The starting design is a 90-residue minibinder that lies against a fibronectin type-III domain-containing protein from Strongyloidea. Every structure and outcome here is a computed prediction, with no binding measurements behind it.

Target: MDLLEFKIEKDQKLPDSQLIVKLPYTHPSYDQFIAKVVDISSTIDPSIRDVNRTFLSSADGSGTIRIHTLQPGHKYSISIVGRKGENSSVIKEELVVMDPRVPEFTTQNSDITMHNITLRAVKNEKFLQDSFLIEYRQLEPEQSYPVLEVLDIPEQKNLEVYLGNLNPGRDYSVQVVAVKTGLKSRPWSTTLSTSQ

Starting design: GMKIKRRLRGDRGEAELEGHEVTYKVKDGELTFETLIVVDEDDPQVEILEATFKIDEDEELDEEAIERYLRRGLEEAEAIEEEARREREQ

Folding the sequences together gives this model.
Amino acid sequence: MDLLEFKIEKDQKLPDSQLIVKLPYTHPSYDQFIAKVVDISSTIDPSIRDVNRTFLSSADGSGTIRIHTLQPGHKYSISIVGRKGENSSVIKEELVVMDPRVPEFTTQNSDITMHNITLRAVKNEKFLQDSFLIEYRQLEPEQSYPVLEVLDIPEQKNLEVYLGNLNPGRDYSVQVVAVKTGLKSRPWSTTLSTSQ
Amino acid sequence: GMKIKRRLRGDRGEAELEGHEVTYKVKDGELTFETLIVVDEDDPQVEILEATFKIDEDEELDEEAIERYLRRGLEEAEAIEEEARREREQ
């Protein structure tokens, strides 16, 4: 039985942009480990063929490899390669889709009426998502609304979300998440009040 | 500016560009850029960025053309370094 156990996990604080490769405590077969990272989700610039990022373990091959600065919602091919002297072999290959990241939303005074709230955001062109889910509810008295799904339109930098049929003079709790292949971002959350 | 430190014969070279030591290789109509990514001097982890570009058909690769491709590679490296710094500060 191979006693080597490699785990590739999303970072707990940055699951949309960082991966942690946990190296086995003991690896008598190898002197060093290498994580090769290839983005396979997007070809925004066709004149750039490949961008490969390689992360090397410490010389003793223990600890972790932190794969940083990945793009939210992107799919990556992660190859773990072990080296022993001049020899190398692929130990593990894994596909990972990074969590999406919801943009920051803003609301101007003119975006809020007695019955409507419009949320606005500027999307990051490098981030990938399929859609956004908006949950909003009146706080007092408590009233829930159906979940609103807004499909992403990749060509549009500006995102507008319209919340209609609201009651005047009420406080609303609003949460937005980005969704990519069933993965959800951390929510953006706020409380907003309609005009009286 | 770019300073070519050593132009190796054949399809390889070394250069210094905006404080980065870079190497490049030209083969089969492609230029491959390579440099080290430096994010945190206290972090012992080594990272290598490699980017491959298609060379325009009919383009002669003189030093100016090579510099243009290397600058595109450097933009990728600098973008990664800047974003990694932001991630650490969060």

The binder's fifth strand pairs, backbone to backbone, with the target's stretch from S47 to L56. Its first helix reaches the loops alongside, including target S17, Q18 and T69. Each trial edits the best binder so far, called the working design, and is compared with it.

## Trial 1: E21I and E50T

Binder E21, in the third strand, has no steady target contact. E50, in the pairing strand, bonds to target N52 through both backbone and side chain. The edits are predicted to be advantageous and enter the working design. T50 keeps only the backbone pairing, and I21 makes no steady contact. Both new residues are β-branched and may stabilize their strands.

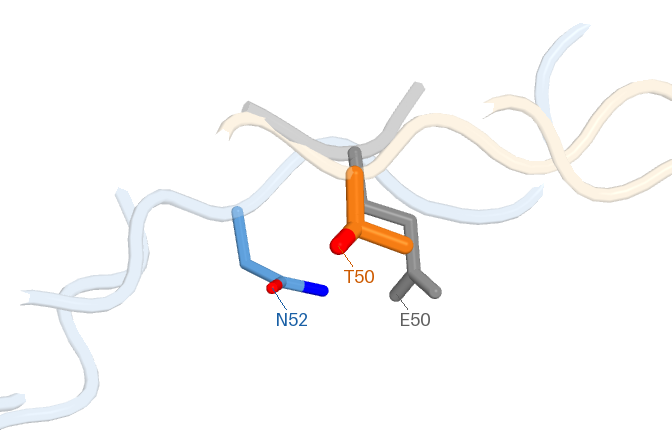
E50T beside target N52, with the old side chain gray, the new one orange and target residues blue. The close-ups each come from a single predicted structure, whose polar contacts are dashed; a bond that most other predictions lack is treated as absent in the text.

## Trial 2: Q45R and E87M

Binder loop residue Q45 rests on target I65 and hydrogen-bonds to the backbone of R66. In the helix, E87 bonds to target Q18 and T69. Predicted binding is far weaker, and the edits are dropped. R45 only grazes R66, M87 lies against S17 and T69 without hydrogen bonds, and binder V46 loses its pairing with target L56. The lost polar contacts are a likely cause.

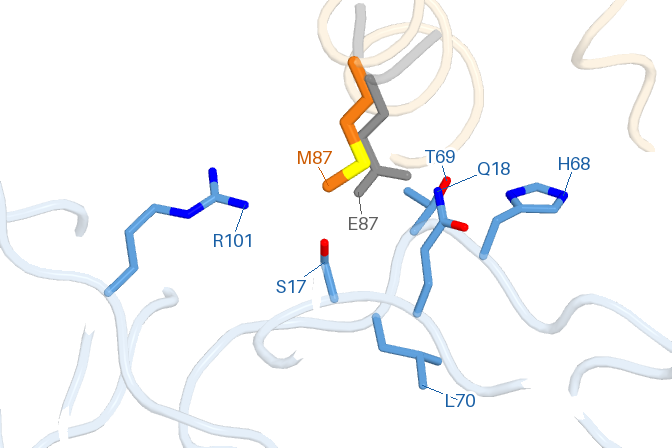
E87M with target S17, Q18, H68, T69, L70 and R101.

## Trial 3: G13Y and E34Q

Binder G13 and E34, in the second and fourth strands, have no steady target contact. Predicted binding is stronger, so both edits are carried forward. The new residues also stay clear of the target, leaving the gain unexplained by contacts. Tyrosine suits a strand better than glycine and may steady the fold.

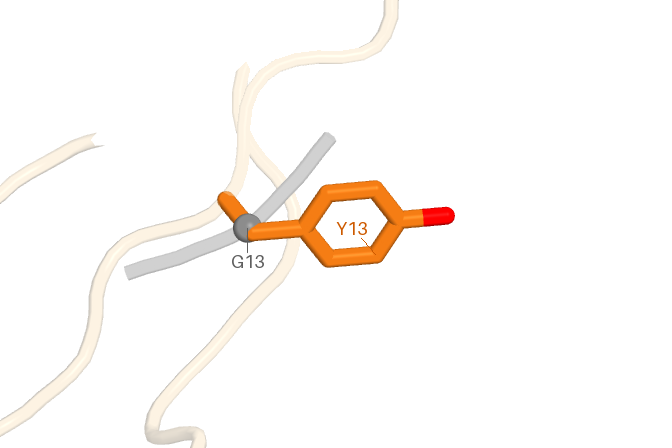
Close-up of G13Y, with no target residue near enough to draw.

## Trial 4: I80P and Q90V

Binder I80, in the helix, rests on target R53 and T69, while the backbone of terminal Q90 bonds to target K13. The pair is predicted to be severely damaging and is discarded. The binder shifts, P80 meets target T69 through P72 and F127, and V90 loses contact. E87 also releases target S17 and Q18. Proline lacks a backbone NH and probably distorts the helix.

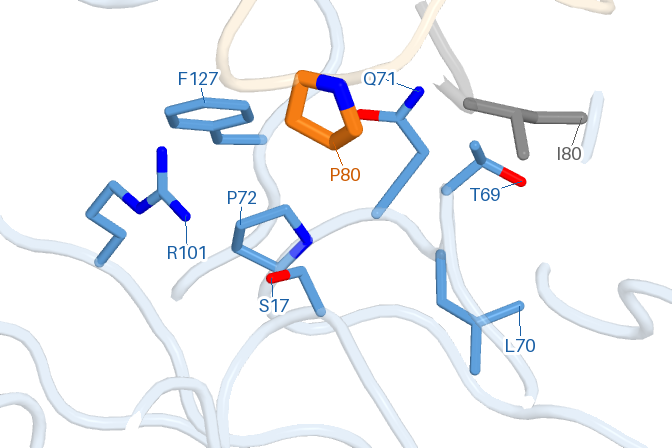
I80P with target S17, T69, L70, Q71, P72, R101 and F127, the old binder laid onto the new pose.

## Trial 5: Q45D, E47S and E87L

Binder E47, in the pairing strand, forms a salt bridge with target R53, touches F55 and bonds to H68. Q45 holds target R66, and E87 bonds to S17, Q18 and T69. Predicted binding falls sharply, and the working design stands. No reliable complex emerges, perhaps because several polar anchors change at once.

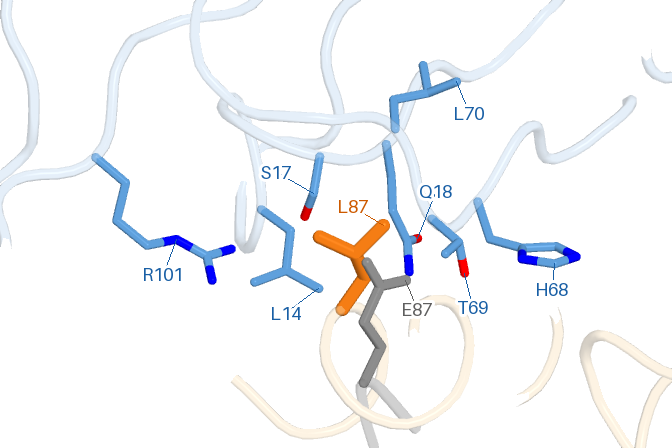
E87L laid onto the earlier pose, with target L14, S17, Q18, H68, T69, L70 and R101.

## Trial 6: Q45R and E87Q

Binder Q45 bonds to the backbone of target R66, and E87 to S17, Q18 and T69. These edits give much weaker predicted binding and are set aside. R45 puts positive charge near R66. Q87 still touches T69 but exchanges the old hydrogen bonds for one to the L70 backbone. Repulsion, the missing carboxylate or both could be responsible.

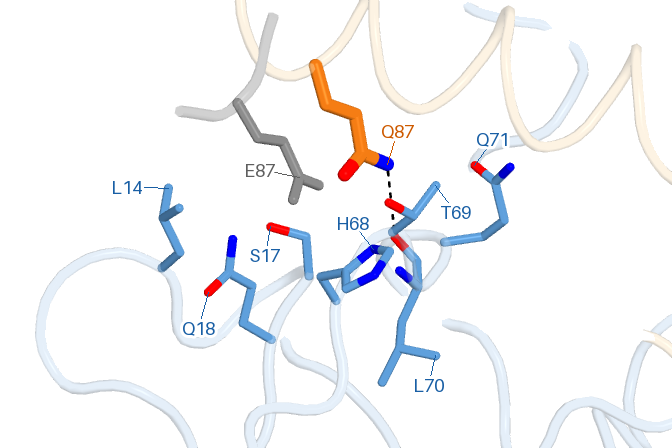
E87Q with target L14, S17, Q18, H68, T69, L70 and Q71.

## Trial 7: E30R and K54L

Binder E30, in the fourth strand, forms a salt bridge with target R49. K54, in the pairing strand, also lies against R49 and bonds to the backbones of P46 and S47. The change is predicted to be damaging and is not kept. R30 brings like charge to R49, while L54 retains the S47 pairing but loses the P46 bond. Either could weaken this end of the interface.

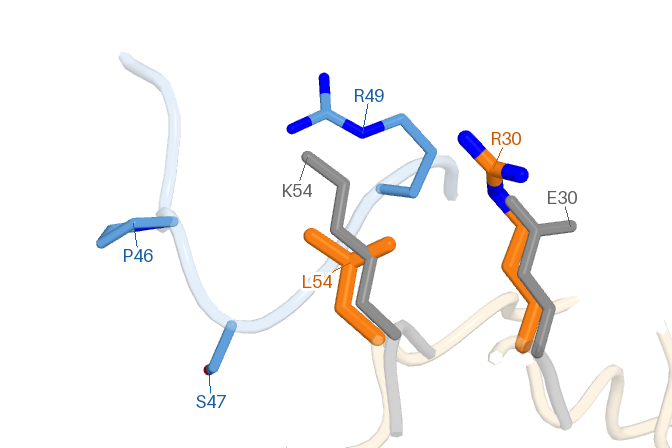
K54L and E30R with target P46, S47 and R49.

## Trial 8: R72K, I80D and E87H

Along the binder helix, R72 bonds to target S47, I80 rests on R53 and T69, and E87 bonds to S17, Q18 and T69. Predicted binding is far weaker, so none of the edits survives. The variant has no dependable placement. Aspartate may be poorly suited to a packing position, though the other edits could matter as much.

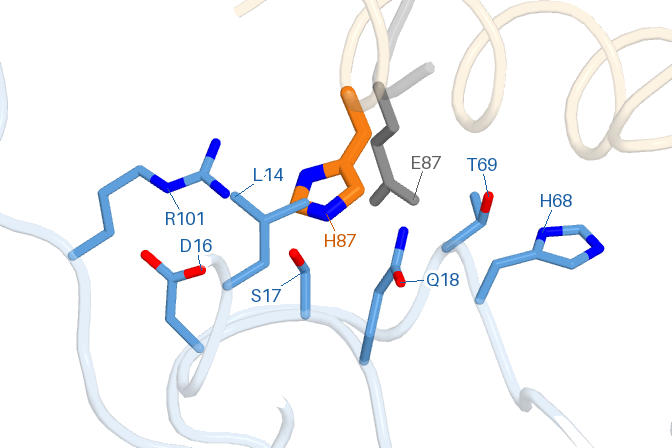
E87H laid onto the earlier pose, with target L14, D16, S17, Q18, H68, T69 and R101.

## Trial 9: Q45E, T50V and F53W

Binder Q45 contacts target I65 and R66. In the pairing strand, T50 bonds to N52 and F53 rests on I48. The combination is predicted to be heavily damaging and is dropped. With no trustworthy complex to inspect, crowding by the larger tryptophan is only one possible explanation.

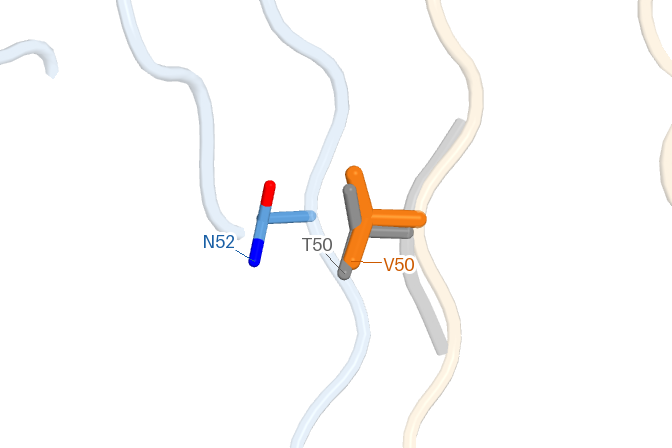
T50V laid onto the earlier pose, with target N52.

## Trial 10: T50Q and A51L

Binder T50 pairs with target N52, and neighboring A51 just brushes D50 and V51. The edits are predicted to be tolerated, but with no clear gain the working design stays. Q50 preserves the pairing, and L51 now packs against V51. Position 50 seems flexible because its persistent contact uses the backbone.

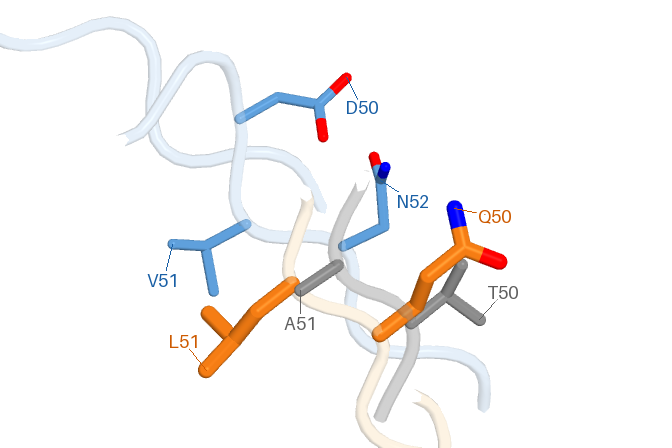
T50Q and A51L with target D50, V51 and N52.

## Trial 11: L49N and E87W

Binder L49, in the pairing strand, lightly touches target V51, N52 and R53, while E87 bonds to S17, Q18 and T69. Predicted binding weakens greatly, and both edits are discarded. N49 remains peripheral, and W87 rests on target L14 without the old hydrogen bonds. Their loss is the likelier cause, although asparagine also suits strands poorly.

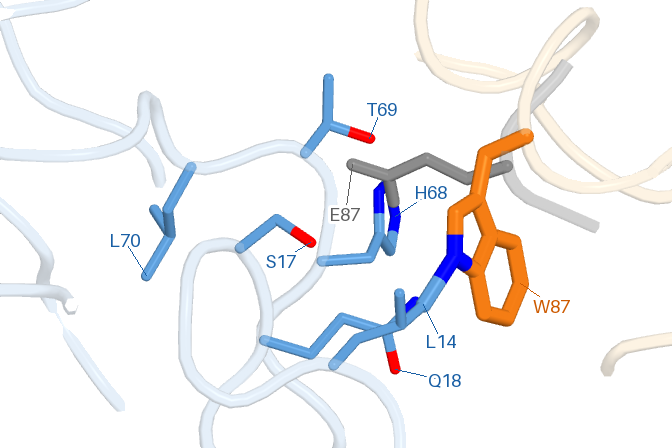
E87W with target L14, S17, Q18, H68, T69 and L70.

## Trial 12: E30L, E57P and I80L

Binder E30 forms a salt bridge with target R49, loop residue E57 has no steady contact, and I80 rests on target R53 and T69. The set is predicted to be advantageous and joins the working design. L30 packs against R49, L80 keeps its partners, and P57 stays off the target. The salt bridge thus appears dispensable. Leucine may favor the helix and proline may stiffen the loop, but their contributions cannot be separated.

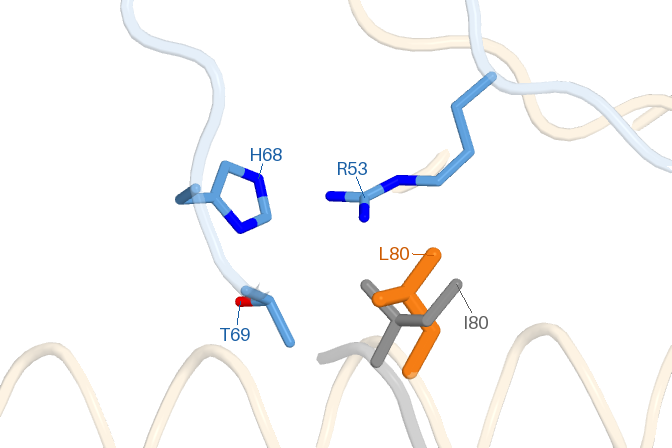
I80L with target R53, H68 and T69.

## Trial 13: A51R, F53L and E87K

Binder A51 brushes target D50 and V51, F53 rests on I48, and E87 bonds to S17, Q18 and T69. Predicted binding is much weaker, leaving the working design unchanged. No convincing complex forms. Lysine cannot accept hydrogen bonds as glutamate does, which may contribute alongside the lost aromatic ring.

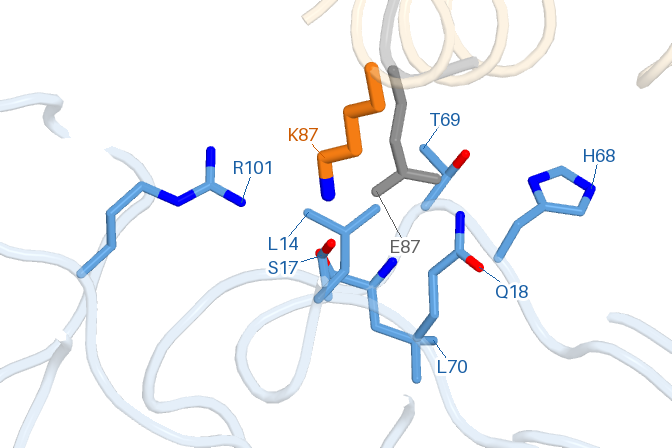
E87K laid onto the earlier pose, with target L14, S17, Q18, H68, T69, L70 and R101.

## Trial 14: F53H and E83P

Binder F53 rests on target I48, while helical E83 touches T69 and bonds to Q71. The edits are predicted to be severely damaging and are not retained. The binder shifts, H53 only skims target S47 and K126, and P83 meets L14 and R101. Strand pairing with target N52 and R49 breaks. A disrupted helix and lost hydrophobic packing are both plausible causes.

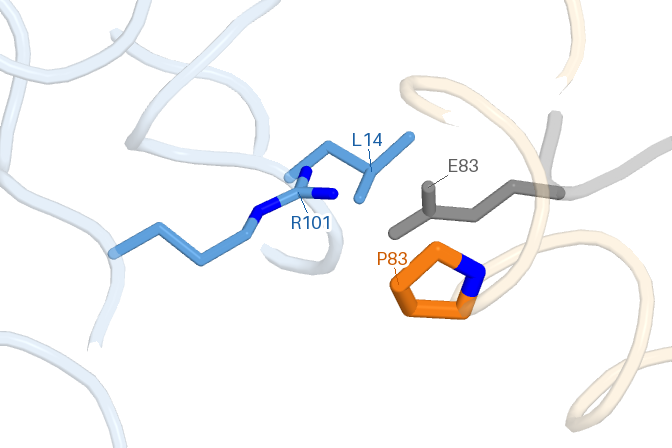
E83P with target L14 and R101, the old binder laid onto the new pose.

## Trial 15: V46L and L80F

Binder V46 pairs with and packs against target L56, and L80 rests on R53 and T69. Predicted binding drops steeply, so the edits are dropped. L46 keeps its contacts, while F80 touches R53 but loses T69. The ring may fit poorly, though this small contact change hardly explains so large a loss.

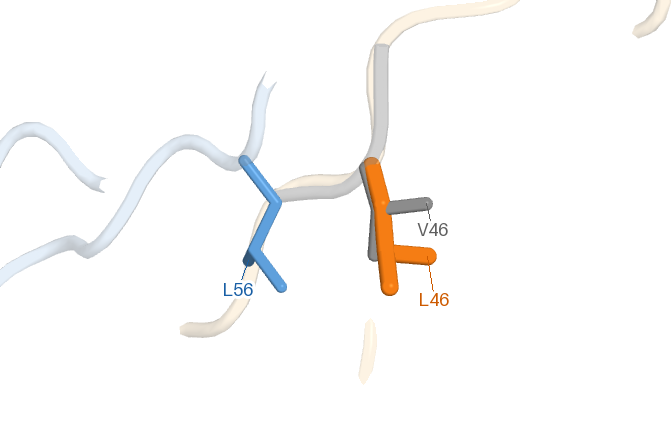
V46L with target L56.

## What the target wants

The best design comes from trial 12 and carries G13Y, E21I, E30L, E34Q, E50T, E57P and I80L. Its predicted binding is far stronger than the starting design's, and its interface is modelled with confidence.

Final design: GMKIKRRLRGDRYEAELEGHIVTYKVKDGLLTFQTLIVVDEDDPQVEILTATFKIDPDEELDEEAIERYLRRGLEEAEALEEEARREREQ

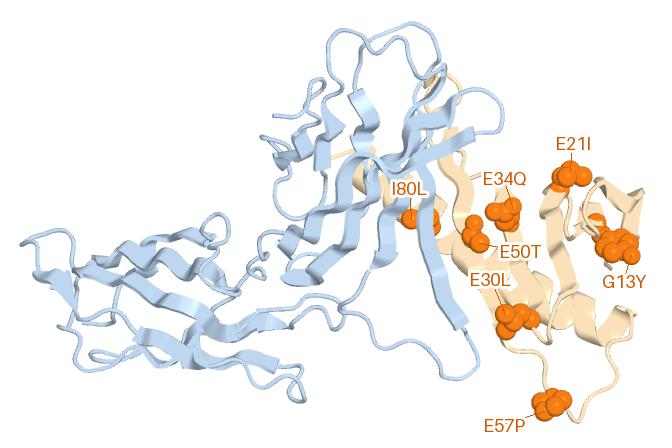
The final complex, with the target pale blue, the binder pale orange and side chains that differ from the start as orange spheres.

The predictions favor an intact pairing strand, with binder V46, I48, T50, T52 and K54 bonded to the target's backbone. Position 50 accepts threonine or glutamine. Binder V46 and I48 supply hydrophobic packing on target L56, as F53 does on target I48, while E47 answers the charge of target R53.

Around that strand, they favor binder Q45 against the target R66 backbone, R72 near target D45 and S47, and an aliphatic residue at 80 against target R53 and T69. Binder E83 bonds to target Q71, and E87 to S17, Q18 and T69. Every variant replacing Q45, F53 or E87 fares far worse, although always with other edits present.

The predictions argue against arginine facing target R49 or R66, proline within the binder helix, and aspartate or phenylalanine at 80. They also favor keeping the established contacts while choosing residues elsewhere that suit the binder's own fold.